The target is a bacterial DUF5606 domain-containing protein.

Target sequence: MLKGIIAISGQPGLYKMVAEAKNNIIVESLDTGKRMPAYSTTKISALEDIAIYTDVADVPLKEVFQKISEKENGGETISHKSSADKLKNYFGEILPDYDRDRVYVSDIKKVLLWYNILHEKEMLDFSEEEETDEPQGEDTGETSEQ

Starting minibinder sequence: QSEFEEFERLDLFGEDDYDFTDEEIIEDIEERYEMAYRRHRRLARRRGLEGEELERRVMRMLRVLYRYLRYRFRGRYPSAIRYYLRRFLRRARQ

Backbone model:
């Protein structure tokens, strides 16, 4: 579900990874469809690697999206522009044990915004059996090549 | 750098300004200071710190957060970042 979906620091919206090159990746904006390179010096966050702090165990973002979808019967969630109190109360209904000393309201806003972007693009599909990640190269330490 | 690791948690703030108003971002900045104040006061107490030593430890972490926020927001919101630093430093002294 979230494979290849990324957020880029300082760039609006969500992107999908289109291709890998030696020193960069090519990404496509989900909003505009425009493609651009993203270099190794750019701070990139893969949504599949994101987890939300709780008092018990961290919850993967994919599972958070699933809980939102279940609450909303497959519909969109509340606006990320809701008041901070409304956002915290709503998120507390989704994840009652979320760590209130580590999870910022801005994190909650982002989660809800991302859910609605992916919902609108019909990229949230919870009906499929979970895919097992195939063995792929782990993060390799970047070495300077001259 | 490594001092920023405490505050570079899951960095979900990857699209500065997209659909967020300045007021929303300023509220986020205040909340970051509040959460850092509570967390680091609690951690310092767990280490057995108290009194002025506790206060100095909490104030040090608030100043680290200040530098992180200047870096993270790329120089934007300098007045809010500074205002809340001063507000929470005063709170830590009490």
């Amino acid at each position: 579900m979230l494979k290849g979906i990324i957020a880029i620091s300082g760039q609006p919206g969500l992107y999908k990874m289109v291709a890998e090159a030696k020193n960069n990746i090519i990404v496509e904006s989900l909003d505009t469809g425009k493609r651009m390179p993203a270099y190794s010096t750019t701070k990139i966050s893969a949504l599949e690697d994101i987890a939300i702090y709780t008092d018990v165990a961290d919850v993967p973002l994919k599972e958070v999206f699933q809980k939102i979808s279940e609450k909303e019967n497959g519909g969109e969630t509340i606006s990320h522009k809701s008041s901070a109190d409304k956002l915290k109360n709503y998120f507390g209904e989704i994840l009652p044990d979320y760590d209130r000393d580590r999870v910022y309201v801005s994190d909650i806003k982002k989660v809800l915004l991302w859910y609605n972007i992916l919902h609108e693009k019909e990229m949230l599909d919870f009906s499929e059996e979970e895919e097992t990640d195939e063995p792929q190269g782990e993060d390799t330490g970047e070495t300077s090549e001259q | 750098q490594s001092e920023f690791e405490e505050f570079e948690r899951l960095d979900l703030f990857g699209e500065d300004d997209y659909d967020f108003t300045d007021e929303e971002i300023i509220e986020d900045i205040e909340e970051r200071y509040e959460m850092a104040y509570r967390r680091h006061r609690r951690l310092a107490r767990r280490r057995g710190l108290e009194g002025e030593e506790l206060e100095r430890r909490v104030m040090r972490m608030l100043r680290v957060l200040y530098r992180y926020l200047r870096y993270r927001f790329r120089g934007r919101y300098p007045s809010a970042i500074r205002y809340y630093l001063r507000r929470f430093l005063r709170r830590a002294r009490q």

All structures and binding outcomes described here are computer predictions, not laboratory measurements.

## Variant 1: L12W + E24Q

The first pair of substitutions, L12W + E24Q, is predicted to be harmless. In the binder's loop, L12 rests against target residues I50, D107, K110 and W114, while the bulkier tryptophan keeps only I50 and W114. On helix 2, glutamine removes the charge behind E24's salt bridge to target K109. The contacts don't explain why these losses are tolerated. With nothing gained, the starting sequence remains the working design.

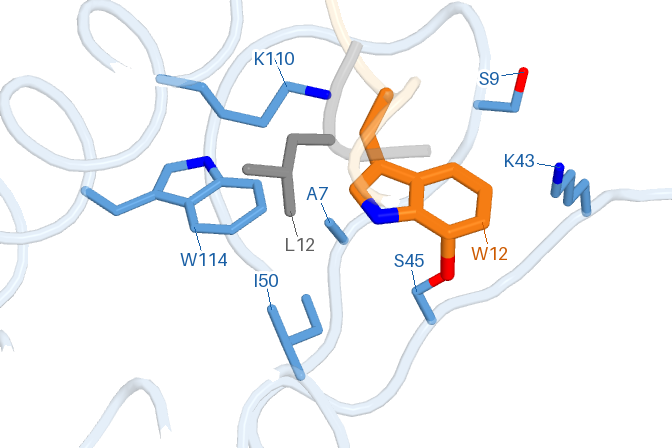
L12W near target I50, K110 and W114, with the old side chain in gray, the new one in orange and target residues in blue. Throughout, dashed lines are the polar contacts of just the one model drawn; the description keeps to bonds found in a majority of the models.

## Variant 2: F20I + E31M

F20I + E31M is predicted to be harmful. The binder's loop residue F20 normally lies against target K109 and K110, while E31 on helix 2 pairs with target K88 and touches V105. The variant cannot be placed reliably on the target, so its contacts are unknown. Losing the ring, the charge or both could be responsible.

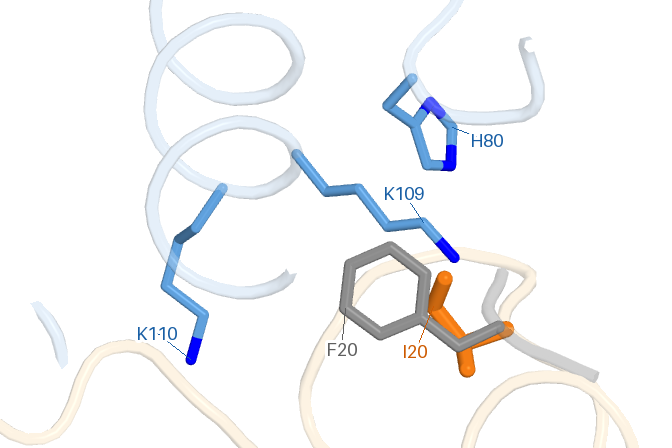
F20I beside target H80, K109 and K110.

## Variant 3: F13N + E31V

Combining F13N + E31V is also predicted to be harmful. Asparagine replaces a loop phenylalanine that touches target S106, and valine cannot reproduce the salt bridge from binder E31 to target K88. Valine is also a poor helix former, which may add to the cost, but there is no dependable structure to check.

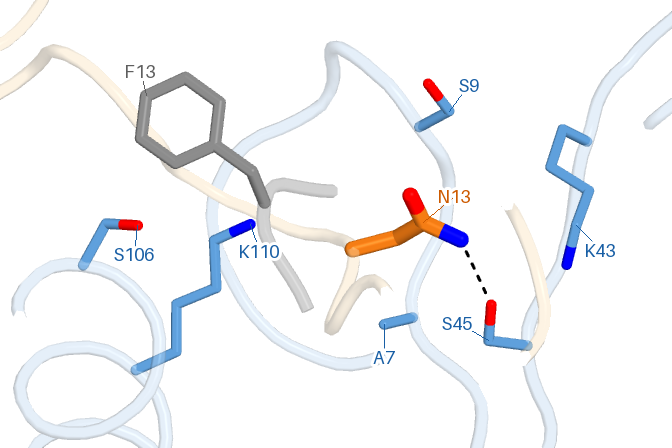
F13N with nearby target residues, including S106 and K110.

## Variant 4: Y18F + M35F

Y18F + M35F is predicted to be very helpful, and it becomes the working design. Binder position 18 loses its hydroxyl but stays against target P12. On helix 2, F35 keeps methionine's contacts with the target stretch from D101 to Y104 and adds R100. A broad, rigid ring may cover this stretch better than a flexible chain.

The binder also shifts. Its R9 gains a backbone hydrogen bond to target Y53, its L10 reaches target R102, and its F13 leaves target S106 for I50. Neither substitution can take sole credit.

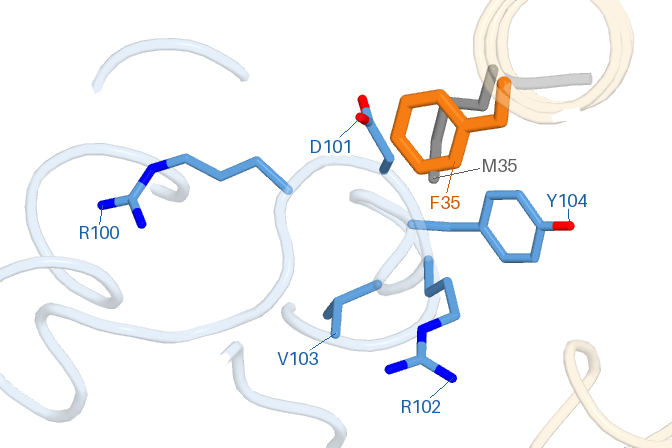
M35F against the target stretch from R100 to Y104.

## Variant 5: E31D

On its own, E31D is predicted to be very harmful. In the working design, binder E31 lies against target Y104 and V105 and hydrogen bonds to the V105 backbone. Aspartate keeps the charge and both interactions with V105, but it is one carbon shorter and loses Y104. Binder L10 picks up that tyrosine without making up the difference. Glutamate's reach appears to matter here.

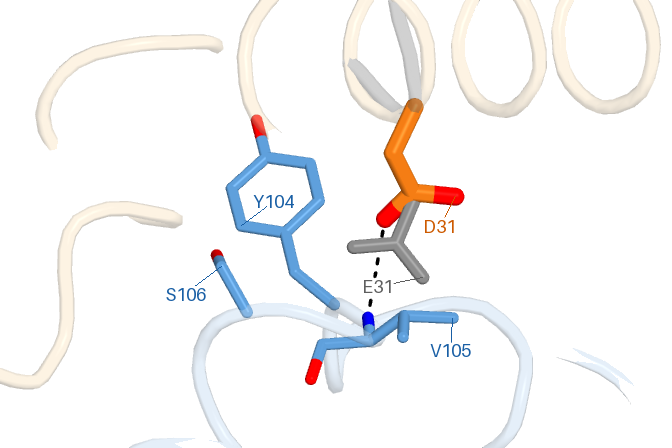
E31D near target Y104, V105 and S106, with the old binder laid onto the new pose.

## Variant 6: F18R + E31M

The prediction for F18R + E31M is that it is very harmful. Arginine puts a flexible, charged chain where a ring meets target P12, and methionine lacks the carboxylate that accepts a hydrogen bond from the backbone of target V105. Either change could disturb the interface, and no reliable arrangement emerges to tell them apart.

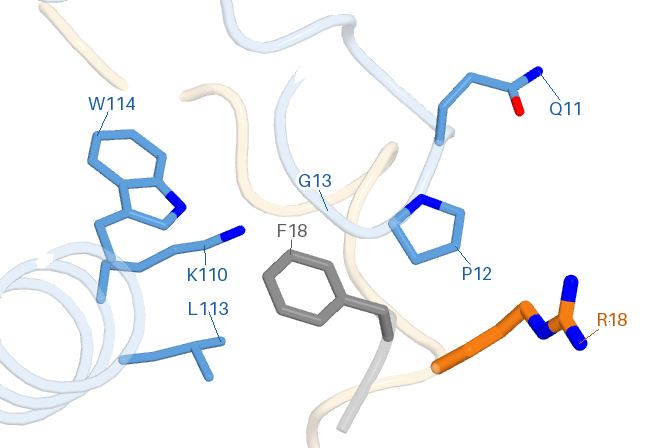
F18R near target Q11, P12 and G13, with the variant laid onto the earlier design's pose.

## Variant 7: L12G + D16E

Two loop substitutions, L12G + D16E, are together predicted to be harmful. Glycine gives up L12's contact with target Y53, while position 16 goes from grazing target K110 to resting on G10. The binder shifts, and its R9 and L10 lose their hold on Y53 too. A new salt bridge from binder E8 to target K43 does not compensate. Glycine may leave the loop too flexible, though its effect is not isolated.

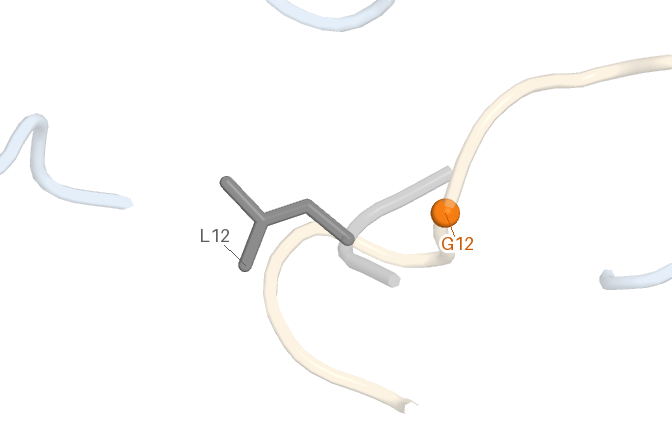
L12G with the old binder laid onto the new pose and no target residue close enough to draw.

## Variant 8: R9E + F35I

R9E + F35I is predicted to be harmless, but it offers no gain and is not kept. Position 9, on the binder's helix 1, retains its backbone hydrogen bond to target Y53 despite the charge reversal, as a main-chain interaction can. Isoleucine at 35 covers less of the target but still touches D101 and Y104. A ring there may therefore be optional, although new contacts elsewhere, such as binder L10 with target Y104, could hide a cost.

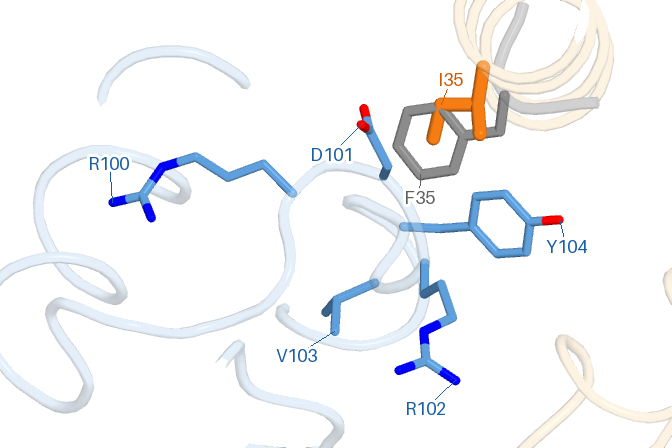
F35I alongside target R100, D101, R102, V103 and Y104.

## Variant 9: F13H + E31I

F13H + E31I is predicted to be very harmful. Binder F13 now nestles among target I50, D107, K110, V111 and W114, whose nonpolar surfaces probably suit phenylalanine better than the more polar histidine. Isoleucine at 31 also lacks the side-chain oxygen needed to bond to the backbone of target V105. The modelled complex is too uncertain to show which loss matters more.

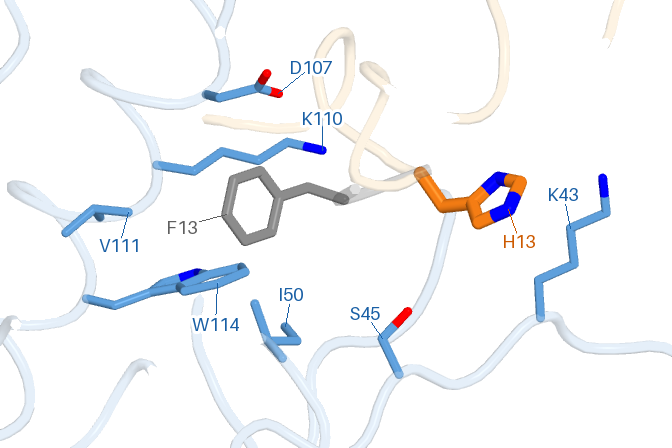
F13H among target I50, D107, K110, V111 and W114.

## Variant 10: R9L + R38W

With one substitution on each of the first two helices, R9L + R38W is predicted to be very harmful. Beforehand, binder R9 bonds to target Y53 through the backbone, and binder R38 only brushes target D101. Replacing both removes two positive charges and adds hydrophobic bulk. The variant has no trustworthy placement, and the old contacts don't explain so large a drop.

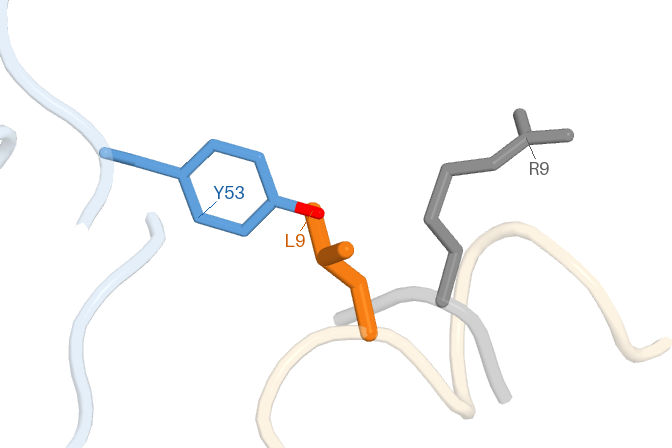
R9L beside target Y53, with the variant laid onto the earlier design's pose.

## Variant 11: F13D + F18S

The pair F13D + F18S is predicted to be harmful. Aspartate at 13 loses the packing around target I50, V111 and W114 and only skims K110. Serine at 18 hardly reaches target P12. Binder L12 picks up target K110 and W114, but that seems a poor exchange for the surface that two aromatic rings cover.

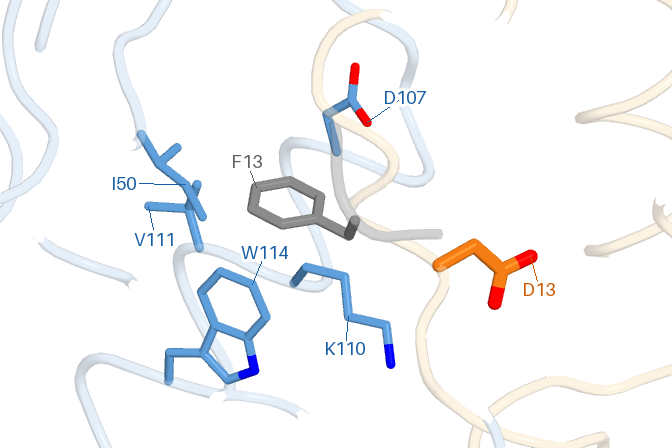
F13D with target I50, D107, K110, V111 and W114 around it.

## Variant 12: F20D

The single substitution F20D is predicted to be harmful. In the working design, this loop phenylalanine sits against target H80, S106 and K109, whereas aspartate makes no lasting contact. An acid near a lysine might look attractive, but no salt bridge appears. The site seems to reward a large side chain that can lie along the lysine's hydrocarbon stem.

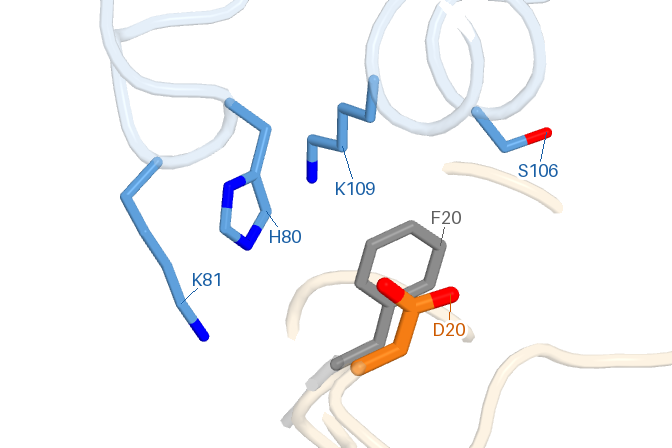
F20D near target H80, K81, S106 and K109.

## Variant 13: R9V

R9V is predicted to be harmful. Valine still touches target Y53, but the backbone hydrogen bond disappears and the binder shifts. Its L10 trades target Y53 and R102 for I52 and D107, and its F13 loses target I50. Since glutamate preserves the bond in variant 8, positive charge is probably not the requirement. Long, polar side chains may support the local geometry better than valine or leucine.

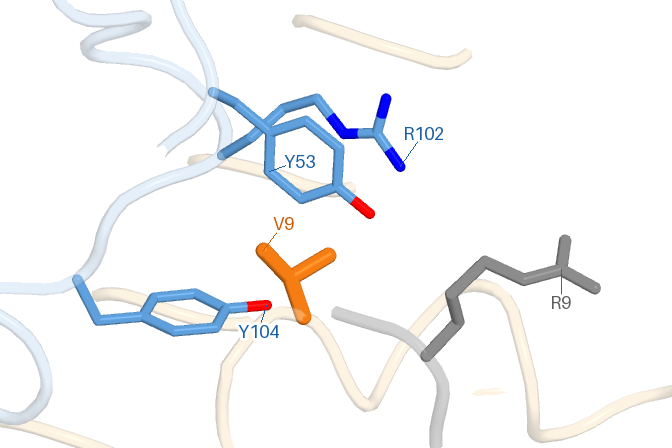
R9V near target Y53, R102 and Y104, with the old binder laid onto the new pose.

## Variant 14: D17L

D17L is predicted to be helpful and joins the working design. The original loop aspartate has no stable contact with the target, and leucine only grazes target K110, while binder L10 loses target Y53. These contacts don't account for the gain. One possibility is that removing a charge from a run of acidic residues eases repulsion within the binder's loop.

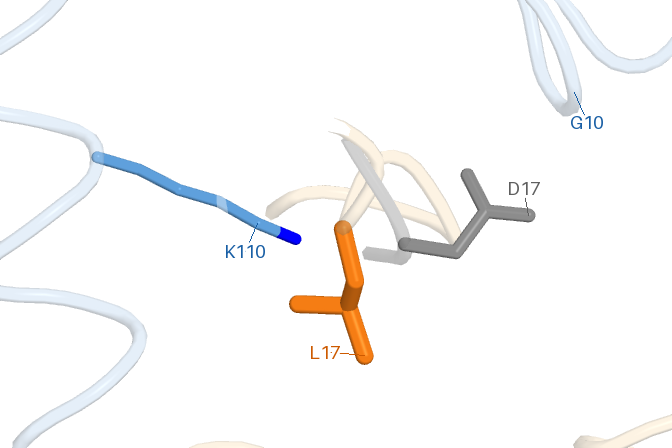
D17L near target G10 and K110.

## Variant 15: D16N + F18Y

D16N + F18Y is predicted to be helpful, and both substitutions are carried forward. Binder D16 lightly brushes several target residues, of which asparagine keeps only K110. Position 18 returns to tyrosine, staying on target G10 and P12 but giving up Q11.

Elsewhere, binder L10 gains target Y104, and binder R72 no longer sits near the like charge of target K110. Those changes, or a less acidic loop, may contribute. The result also suggests that phenylalanine at 18 is not essential to the gain in variant 4.

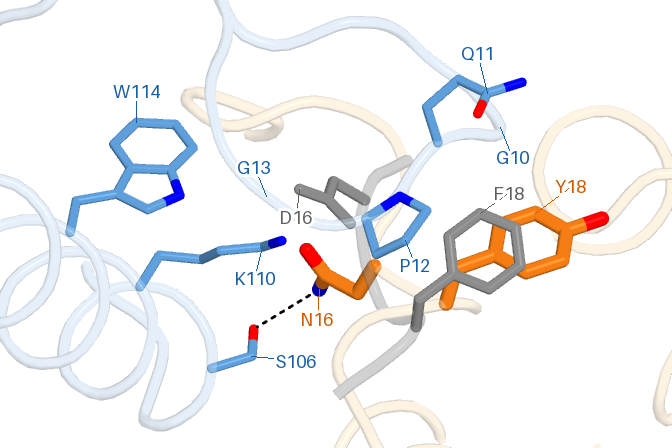
D16N + F18Y near target G10, Q11, P12, G13 and K110.

## Variant 16: D19Y + E31I

D19Y + E31I is predicted to be very harmful. In the binder's loop, D19 hydrogen bonds to the backbone of target G13, forms a salt bridge with K110 and touches L113. Tyrosine cannot supply that charge, and isoleucine cannot make E31's bond to target V105. Two polar anchors are probably lost at once, though the variant yields no convincing complex to inspect.

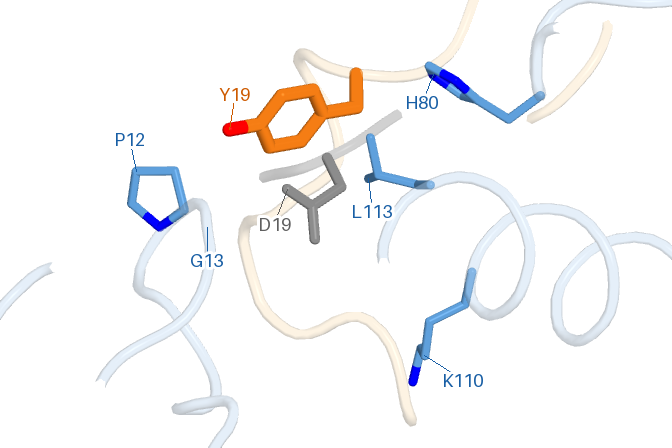
D19Y among target P12, G13, H80, K110 and L113.

## Variant 17: E31M

Tested alone, E31M is predicted to be very harmful. Methionine has roughly the length to reach target Y104 and V105, but lacks glutamate's carboxylate for the hydrogen bond to the V105 backbone, and the binder's placement becomes uncertain. Together with E31D, this suggests that the site needs both reach and a strong acceptor. It also means that the partner substitutions in earlier pairs involving E31 cannot be judged from those pairs alone.

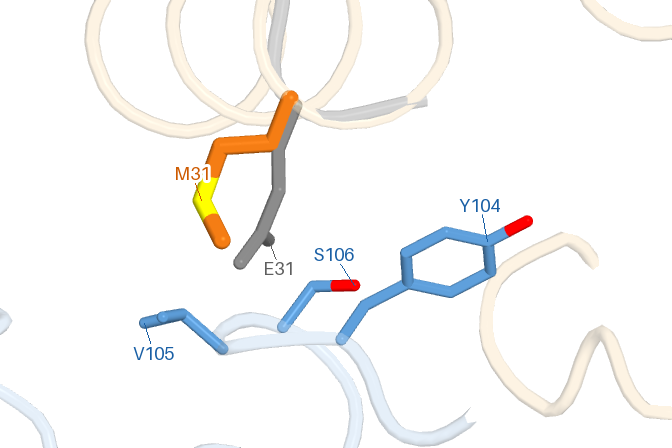
E31M near target Y104, V105 and S106, with the variant laid onto the earlier design's pose.

## What this target wants

The best design overall is variant 15, which differs from the start by D16N + D17L + M35F. It is predicted to bind far better than the starting design, with a confidently modelled interface.

Final sequence: QSEFEEFERLDLFGENLYDFTDEEIIEDIEERYEFAYRRHRRLARRRGLEGEELERRVMRMLRVLYRYLRYRFRGRYPSAIRYYLRRFLRRARQ

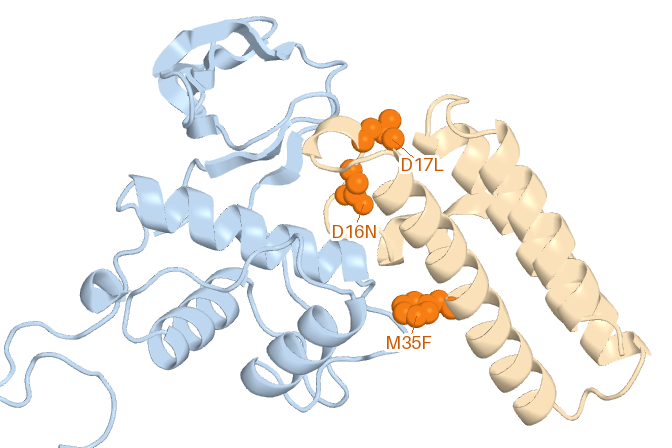
The final complex, with the target in pale blue, the binder in pale orange and side chains that differ from the start as orange spheres.

On the binder's helix 2, the predictions most clearly favor glutamate at 31, lying against target Y104 and bonding to the V105 backbone. Both the shorter aspartate and the nonpolar methionine cost a great deal. Position 35 suits a hydrophobic side chain over target R100 to Y104: phenylalanine is part of the largest gain, and isoleucine is tolerated in one pair.

In the binder's loop, the predictions favor aromatic rings: F13 against target I50, V111 and W114, phenylalanine or tyrosine at 18 against target P12, and F20 against target K109. Only F20 is tested alone. They also favor uncharged residues at 16 and 17, while aspartate at 19 looks worth keeping for its modelled bonds to target G13 and K110. On helix 1, arginine or glutamate at 9 preserves the backbone bond to target Y53.

The changes the predictions disfavor are replacing binder E31, making the loop's aromatic positions small or polar, putting a branched hydrophobic residue at 9 and, less certainly, placing glycine at 12.